# Substitutions in an antibody Fv against an excisionase-family DNA binding domain

The target was an excisionase-family DNA binding domain from Bacillota.

Target sequence (residues written without a prefix): MDDEILTVAQAAAYLKVSDKTVLKWIKNDKLVASLVGRIYRIKLSDINDYLAANSNGKKGVKSK

Starting Fv (H: for heavy, L: for light, each chain numbered sequentially): VH: QVQLVQSGAEVKKPGASVKVSCKASGYNFIYRSIHWVRQAPGQGLEWMGYIFPLVGLAKYNEKFKGKATMTSDTSASTAYMELSSLRSDDTAVYYCARALNEEHLYFGYWGQGTTVTVSS VL: DIVMTQSPSTLSASVGDRVTITCKASQSIESLLAWYQQKPGKAPKLLISDASSLQSGVPSRFSGSGSGTEFTLTISSLQPDDFATYFCQQYFDEPLTFGQGTKLEIK

The predicted pose of the binder on its target:
Amino acid sequence: MDDEILTVAQAAAYLKVSDKTVLKWIKNDKLVASLVGRIYRIKLSDINDYLAANSNGKKGVKSK
Amino acid sequence: QVQLVQSGAEVKKPGASVKVSCKASGYNFIYRSIHWVRQAPGQGLEWMGYIFPLVGLAKYNEKFKGKATMTSDTSASTAYMELSSLRSDDTAVYYCARALNEEHLYFGYWGQGTTVTVSS
Amino acid sequence: DIVMTQSPSTLSASVGDRVTITCKASQSIESLLAWYQQKPGKAPKLLISDASSLQSGVPSRFSGSGSGTEFTLTISSLQPDDFATYFCQQYFDEPLTFGQGTKLEIK
């Protein structure tokens, strides 16, 4: 459930951002990734942790 | 027991297209890429690219861009590869394959192969 | 693209022989190399990963070595079941690339 591994391209598609943006986050130590050869490996759980840590914190009042 | 079962052999004329299927079972289909590998008669293996079903992302070896289209149907746990504008040098066995794990891209699971023959 | 070059293209040997197949990479791939066996009409079978890690169920007469740009697959005592074509594959970078194959013929 939480062991899924994505490449930069897959993470970018998942997050709906560019590959460049994902690489920037990795290189600036904002997104945890492992480099195996020339291919980054990013855990889905680390992507989700990044999203949670960078939420705007603005939650409107909504019914459940 | 991961299994990849491919569609049957195809004989096509130049200019036609073909769509090969790869039905996966024994794992959660959307979280693993399905790779496609071609082998021309008497030749080595060529990596063509993959489809990642979770987000519908296909990535291609540049050599096969414009020739191959890789897709998936998550409800059917099936990956597809379509070859367009077929030429005689597209005659090959086409394999689908999955890595043992997504950290290292070597292939522990293979379909049985689909022979595509393109002849006038 | 990383070019993988295998030698020899064809190797003839007798049952019981020690055989060695070589794979060269056009640039360092560290140890990120796999070996496959393919019998006629069948899909490739993974033998070795990480240059030297033997896959479960593969006979111990198979071994791999090397790092950087040069790699070898060794069969210590050739058996009739080992008649096949062998491929190396790098997974250091995309596109993933295979060697052209070595056909092992048993006399």

All structures and outcomes here were predicted by computation, and none was measured in an experiment.

## H:L57S

Serine replaced H:L57, a CDR-H2 leucine lying against the target's helical residues A9, Q10 and A13. The predicted grip on the target loosened. Serine only grazed A13 and was probably too small to cover this patch. Elsewhere, H:Y50 gained a hydrogen bond to T7, and H:E102 sat near the like charge of E4.

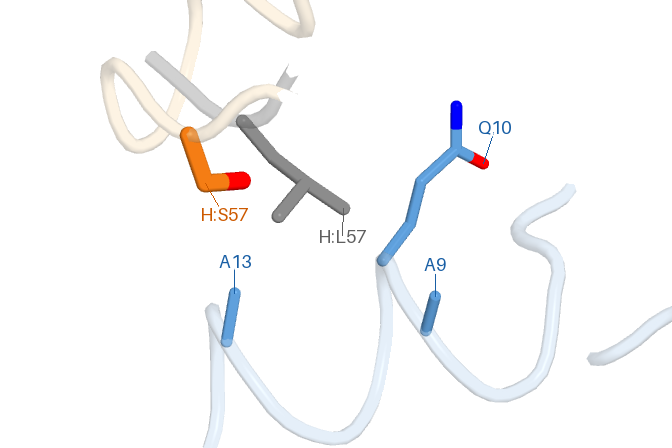
H:L57S beside target A9, Q10 and A13, with the old side chain gray, the new one orange and target residues blue. Dashes in these pictures mark polar contacts in a single prediction; a bond that most other predictions lack is treated as absent in the text.

## H:L57Y

The same leucine, over A9, Q10 and A13, became tyrosine. Computationally, this mutant bound comparably to the starting design, so leucine stayed. The ring covered A9 and A13 but not Q10, and H:E102 again lay near E4. Covering the alanines may have been enough for tyrosine to stand in.

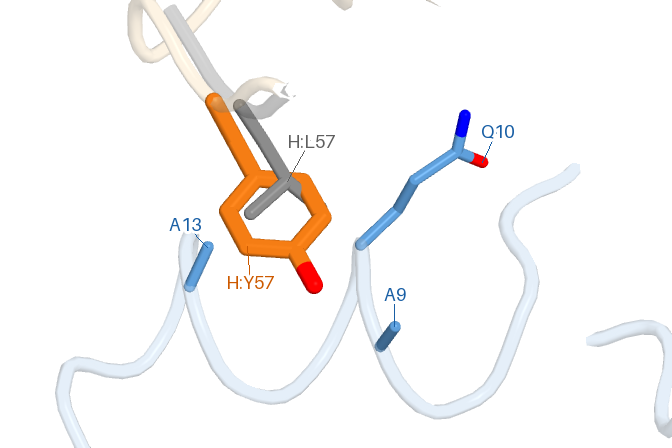
H:L57Y with target A9, Q10 and A13.

## H:F52H

Histidine replaced H:F52 in CDR-H2, whose ring rested on L6 and Q10. This sequence was predicted to bind far more loosely. It could not be placed reliably on the target, so its contacts were unknown. A polar ring plausibly made a poor partner for the hydrophobic L6.

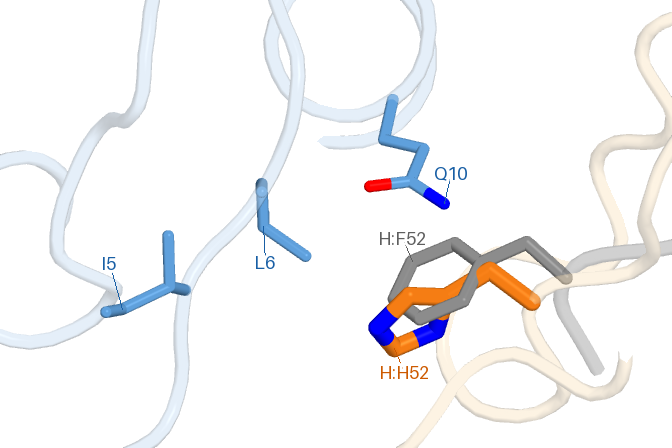
H:F52H with target I5, L6 and Q10.

## H:V55F

H:V55, which touched A13 and Y14 from CDR-H2, was enlarged to phenylalanine. For predicted binding, the substitution was strongly detrimental. No dependable bound arrangement emerged, leaving only the inference that the ring was too bulky for valine's place against the helix.

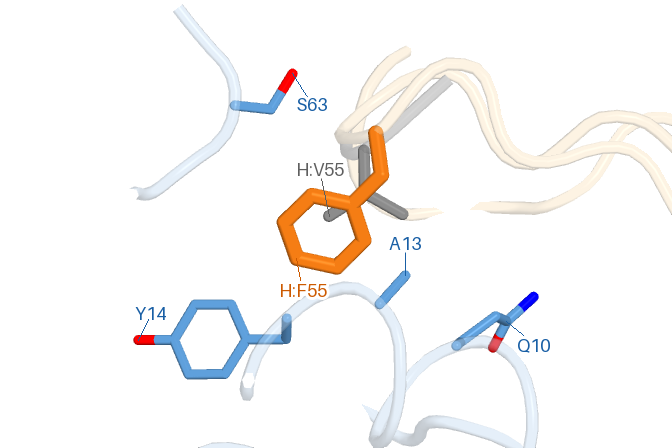
H:V55F with target Q10, A13, Y14 and S63.

## H:Y31H

In CDR-H1, histidine replaced H:Y31, which leaned on E4. The mutant was expected to bind less avidly than the best design so far. Histidine hardly reached E4, suggesting that the larger tyrosine supplied useful contact surface.

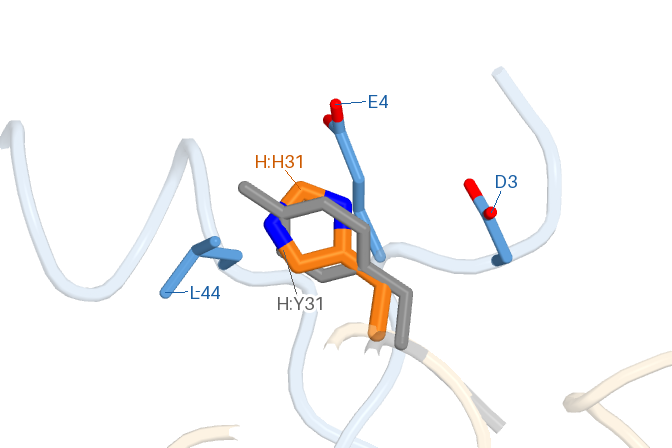
H:Y31H with target D3, E4 and L44.

## H:E102Q

Glutamine replaced H:E102, a CDR-H3 residue that contacted I5 and made a backbone hydrogen bond to R41. The modelled result was an improvement in binding, and the substitution was carried forward.

Glutamine kept those contacts, settled against E4 and formed hydrogen bonds to the backbone of D3 and I5. It is about the size of glutamate, but its amide is uncharged and can donate hydrogen bonds. The change probably relieved repulsion from the acidic D3 and E4 while giving the loop's backbone a partner.

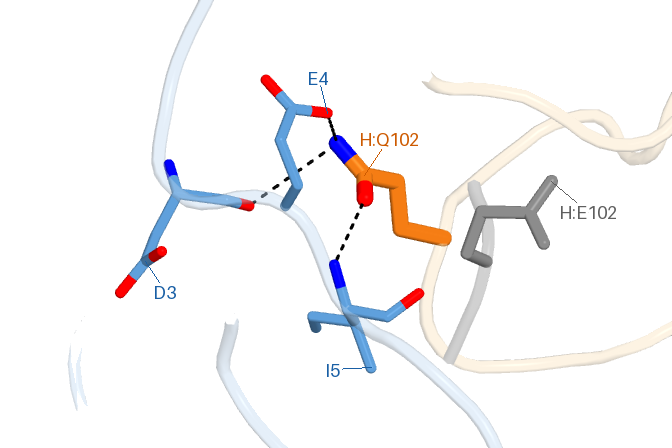
H:E102Q with target D3, E4 and I5.

## H:L54I

H:L54, set against Y14 in CDR-H2, became its isomer isoleucine. The computed grip was greatly loosened relative to the H:E102Q design. Isoleucine still touched Y14, and H:E103 gained a backbone hydrogen bond to R41, so the contacts did not explain the drop. Branching closer to the backbone may have suited the loop poorly.

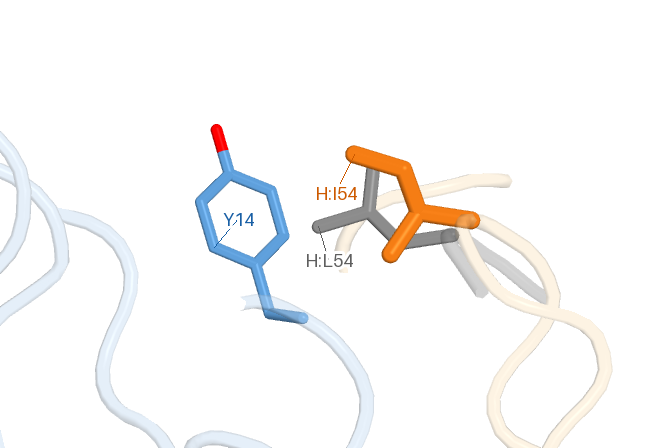
H:L54I with target Y14.

## L:D93Y

Tyrosine replaced L:D93 in CDR-L3, which in the best design so far lay against R38 and formed a salt bridge with it. Computationally, the mutant compared very unfavorably with that design. Tyrosine still contacted R38 but could not pair with its positive charge, the likely cause of the loss. A new backbone hydrogen bond from H:E103 to R41 did not compensate.

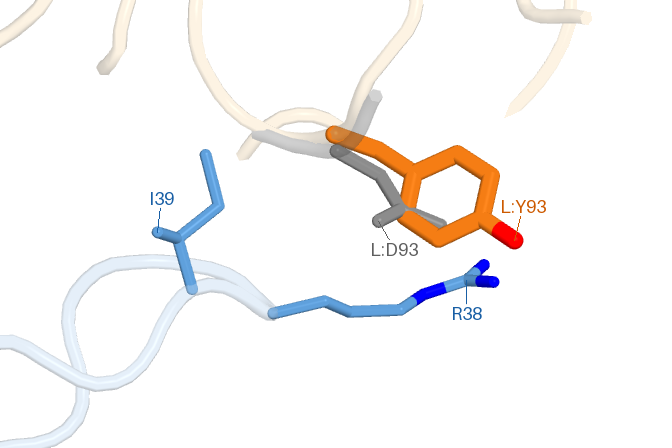
L:D93Y with target R38 and I39.

## L:F92V

Next door, L:F92 covered G37 and R38 and shared a backbone-to-backbone hydrogen bond with R38. With valine there, the sequence was predicted to bind about as tightly as before, and phenylalanine was retained.

Valine kept the G37 contact and the hydrogen bond but no longer packed against R38. Meanwhile, L:Q27 gained a hydrogen bond to R38, and H:E103 a backbone one to R41. Either the ring's extra contact mattered little or these gains offset its loss.

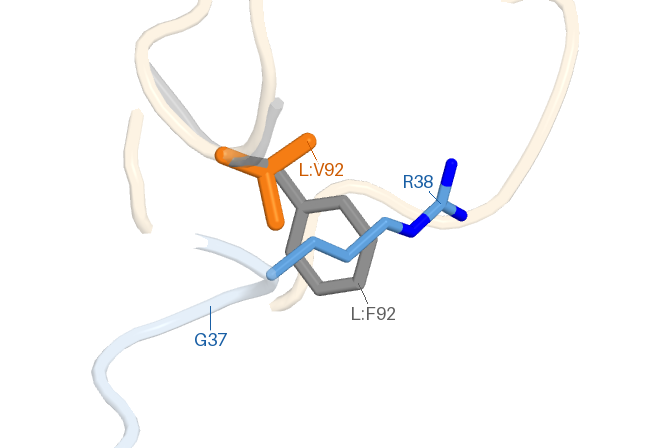
L:F92V with target G37 and R38.

## L:P95R

Arginine replaced L:P95, a CDR-L3 proline with no persistent target contact. For predicted binding, this was beneficial, and it joined H:E102Q in the best design so far.

Arginine made no persistent contact either. Its neighbor L:E94 now rested on I39, however, while H:Y50 stopped packing against Q10. Proline restricts the backbone, so replacing it may have let the loop settle differently. The effect seemed indirect, and this mutant could not show whether arginine in particular was needed.

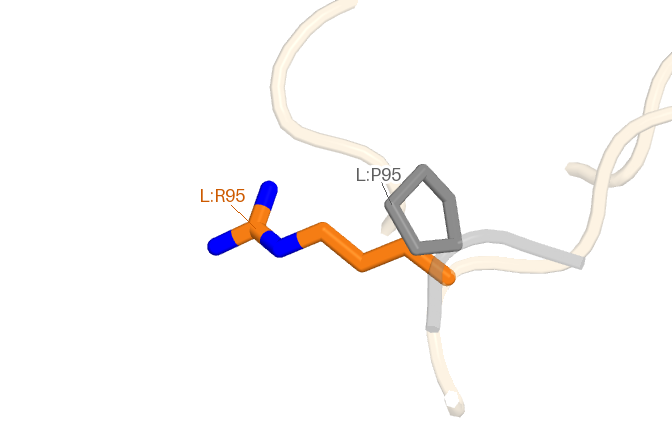
L:P95R, with no target residue close enough to be drawn.

## H:F52L

H:F52, still on L6 and Q10, was changed to leucine. The mutant was expected to bind less avidly than the best design so far. Leucine held on to Q10 but lost L6, although H:Y50 regained its packing on Q10. Together with the histidine result, this suggested that the position needed both hydrophobicity and the reach of a phenyl ring.

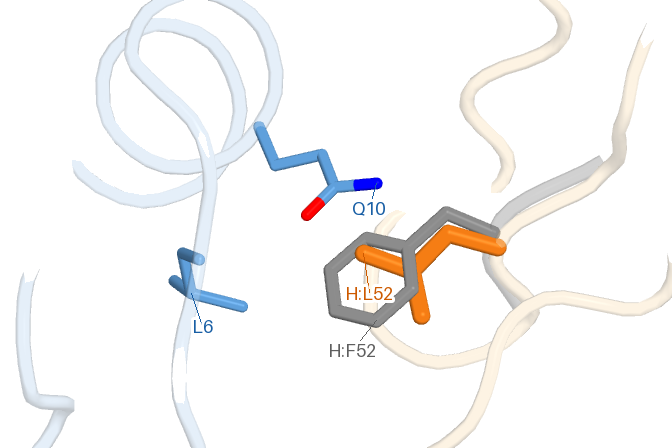
H:F52L with target L6 and Q10.

## H:Q102D

Aspartate replaced H:Q102, which by now hydrogen-bonded to E4 as well as to the backbone of D3 and I5, and lay against E4 and I5. The computed result was a loss of binding. Aspartate was left with the I5 contact and a backbone hydrogen bond to R41, just like the original glutamate. Both acids thus fell short of glutamine, supporting the idea that this acidic loop preferred a neutral hydrogen bond donor.

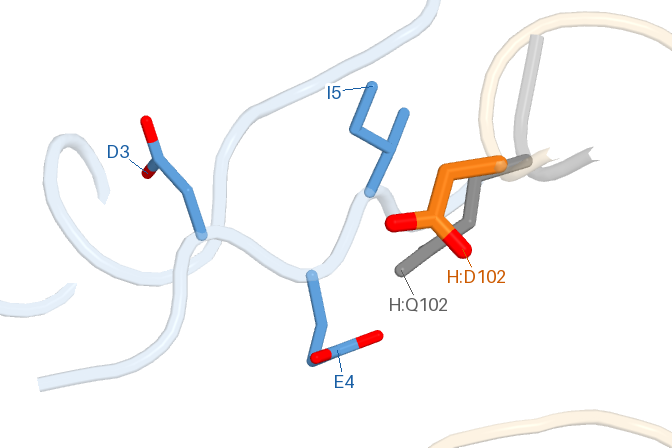
H:Q102D with target D3, E4 and I5.

## H:E103L

The adjacent H:E103, which rested against R41, became leucine. The predicted grip stayed about as it was, and the substitution was not kept. Leucine contacted both I5 and R41 and made a backbone hydrogen bond to R41. The added contacts brought no clear gain, perhaps because a negative charge near the arginine was given up in exchange.

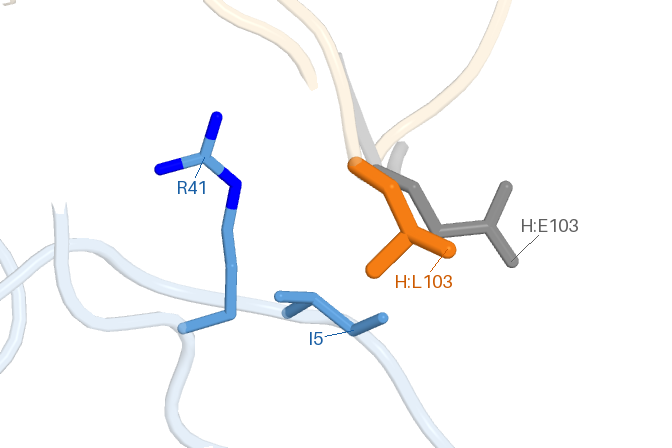
H:E103L with target I5 and R41.

## H:Y50R

Arginine replaced H:Y50 in CDR-H2, which at this stage only brushed T7, A9 and Q10. Computationally, the mutant bound far less well than the best design so far. Arginine skimmed T7 and Q10, and H:L57 lost its contact with A13. Despite touching the target so lightly, tyrosine may have supported the surrounding loop in a way that a flexible, charged side chain could not.

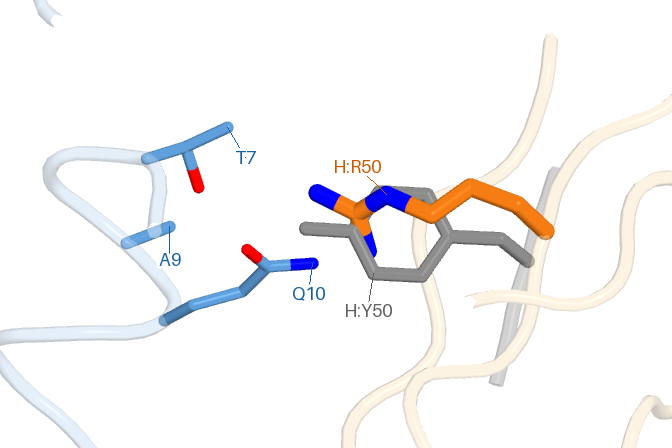
H:Y50R with target T7, A9 and Q10.

## H:L57W

Tryptophan took the place of H:L57 over A9, Q10 and A13. This sequence was predicted to bind much more loosely. Tryptophan touched A9 and A13 but not Q10, while H:Y50 packed against Q10 and L:E94 gained packing and a hydrogen bond with T7.

Tyrosine had also lost Q10 without a penalty, so the contacts alone did not account for the result. The larger indole may have exceeded the room available, though the two rings were tested in different backgrounds.

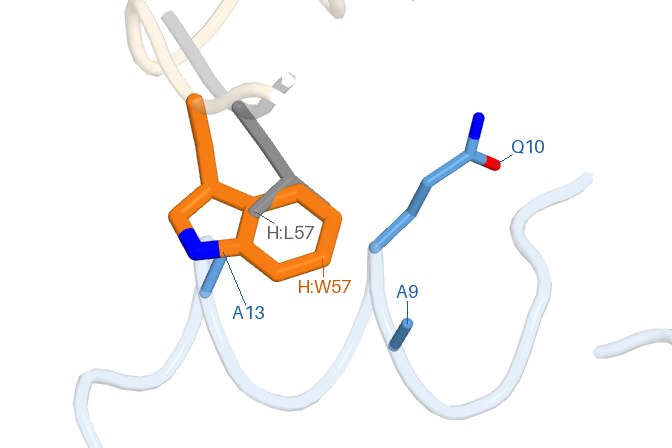
H:L57W with target A9, Q10 and A13.

## H:K59I

H:K59, a CDR-H2 lysine in contact with A9, became isoleucine. For modelled binding, this was essentially neutral, and lysine stayed. Isoleucine scarcely reached A9, suggesting that neither this contact nor the positive charge contributed much.

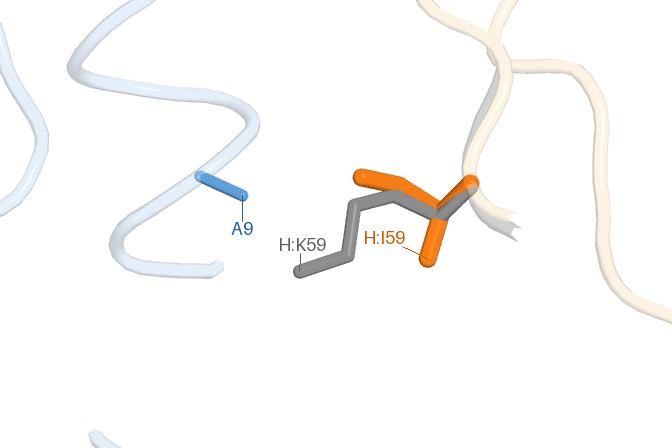
H:K59I with target A9.

## L:F92Q

Glutamine replaced L:F92, which lay over G37 and R38 and bonded to the R38 backbone through its own. The mutant was expected to bind less avidly than the best design so far. All those contacts survived, so they offered no explanation. Since valine had been tolerated, nonpolar character may have mattered more here than size.

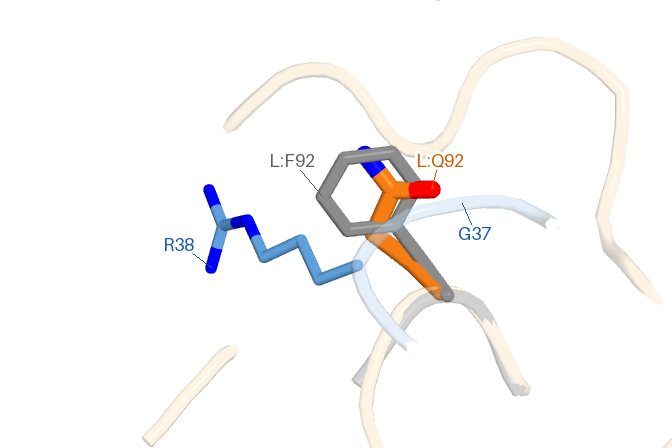
L:F92Q with target G37 and R38.

## The best design: H:E102Q/L:P95R

The best design overall carried H:E102Q/L:P95R. It was predicted to bind far better than the starting Fv, and its interface was modelled with confidence.

Final sequence: VH: QVQLVQSGAEVKKPGASVKVSCKASGYNFIYRSIHWVRQAPGQGLEWMGYIFPLVGLAKYNEKFKGKATMTSDTSASTAYMELSSLRSDDTAVYYCARALNQEHLYFGYWGQGTTVTVSS VL: DIVMTQSPSTLSASVGDRVTITCKASQSIESLLAWYQQKPGKAPKLLISDASSLQSGVPSRFSGSGSGTEFTLTISSLQPDDFATYFCQQYFDERLTFGQGTKLEIK

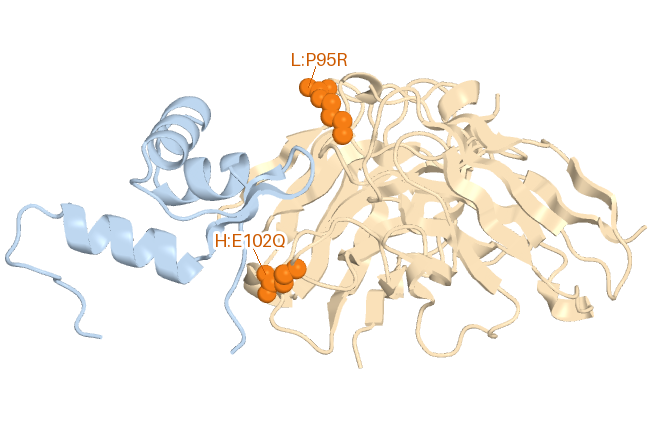
The whole final complex, with the target pale blue, the binder pale orange and the side chains of H:E102Q/L:P95R as orange spheres.

## What this target wanted from a binder

Along L6 and the helix spanning A9 to Y14, the predictions favored closely fitted hydrophobic side chains: H:F52 on L6 and Q10, H:L54 on Y14, H:V55 on A13 and Y14, and H:L57 on A9, Q10 and A13. Tyrosine was an acceptable alternative to H:L57, and H:Y50 was worth keeping despite its light contact. H:S33 hydrogen-bonded to Q10, and H:H104 and L:L32 touched V36, but these were never varied.

At the acidic loop from D3 to I5, they favored the neutral amide of H:Q102, with H:Y31 against E4 and L44. Around G37 to I39, they favored a nonpolar residue in place at L:92, the negative charge of L:D93 opposite R38, and arginine over proline at L:95, probably for its effect on the loop. H:E103 and H:K59 each tolerated the hydrophobic replacement tried.

The predictions argued against an acid at H:102, losing the R38 salt bridge, and trading the aromatic residues at H:31, H:50, H:52 or L:92 for more polar ones. They also disfavored most reshaping of CDR-H2, whether by shrinking (H:L57S, H:F52L), adding much bulk (H:V55F, H:L57W) or moving a branch point (H:L54I).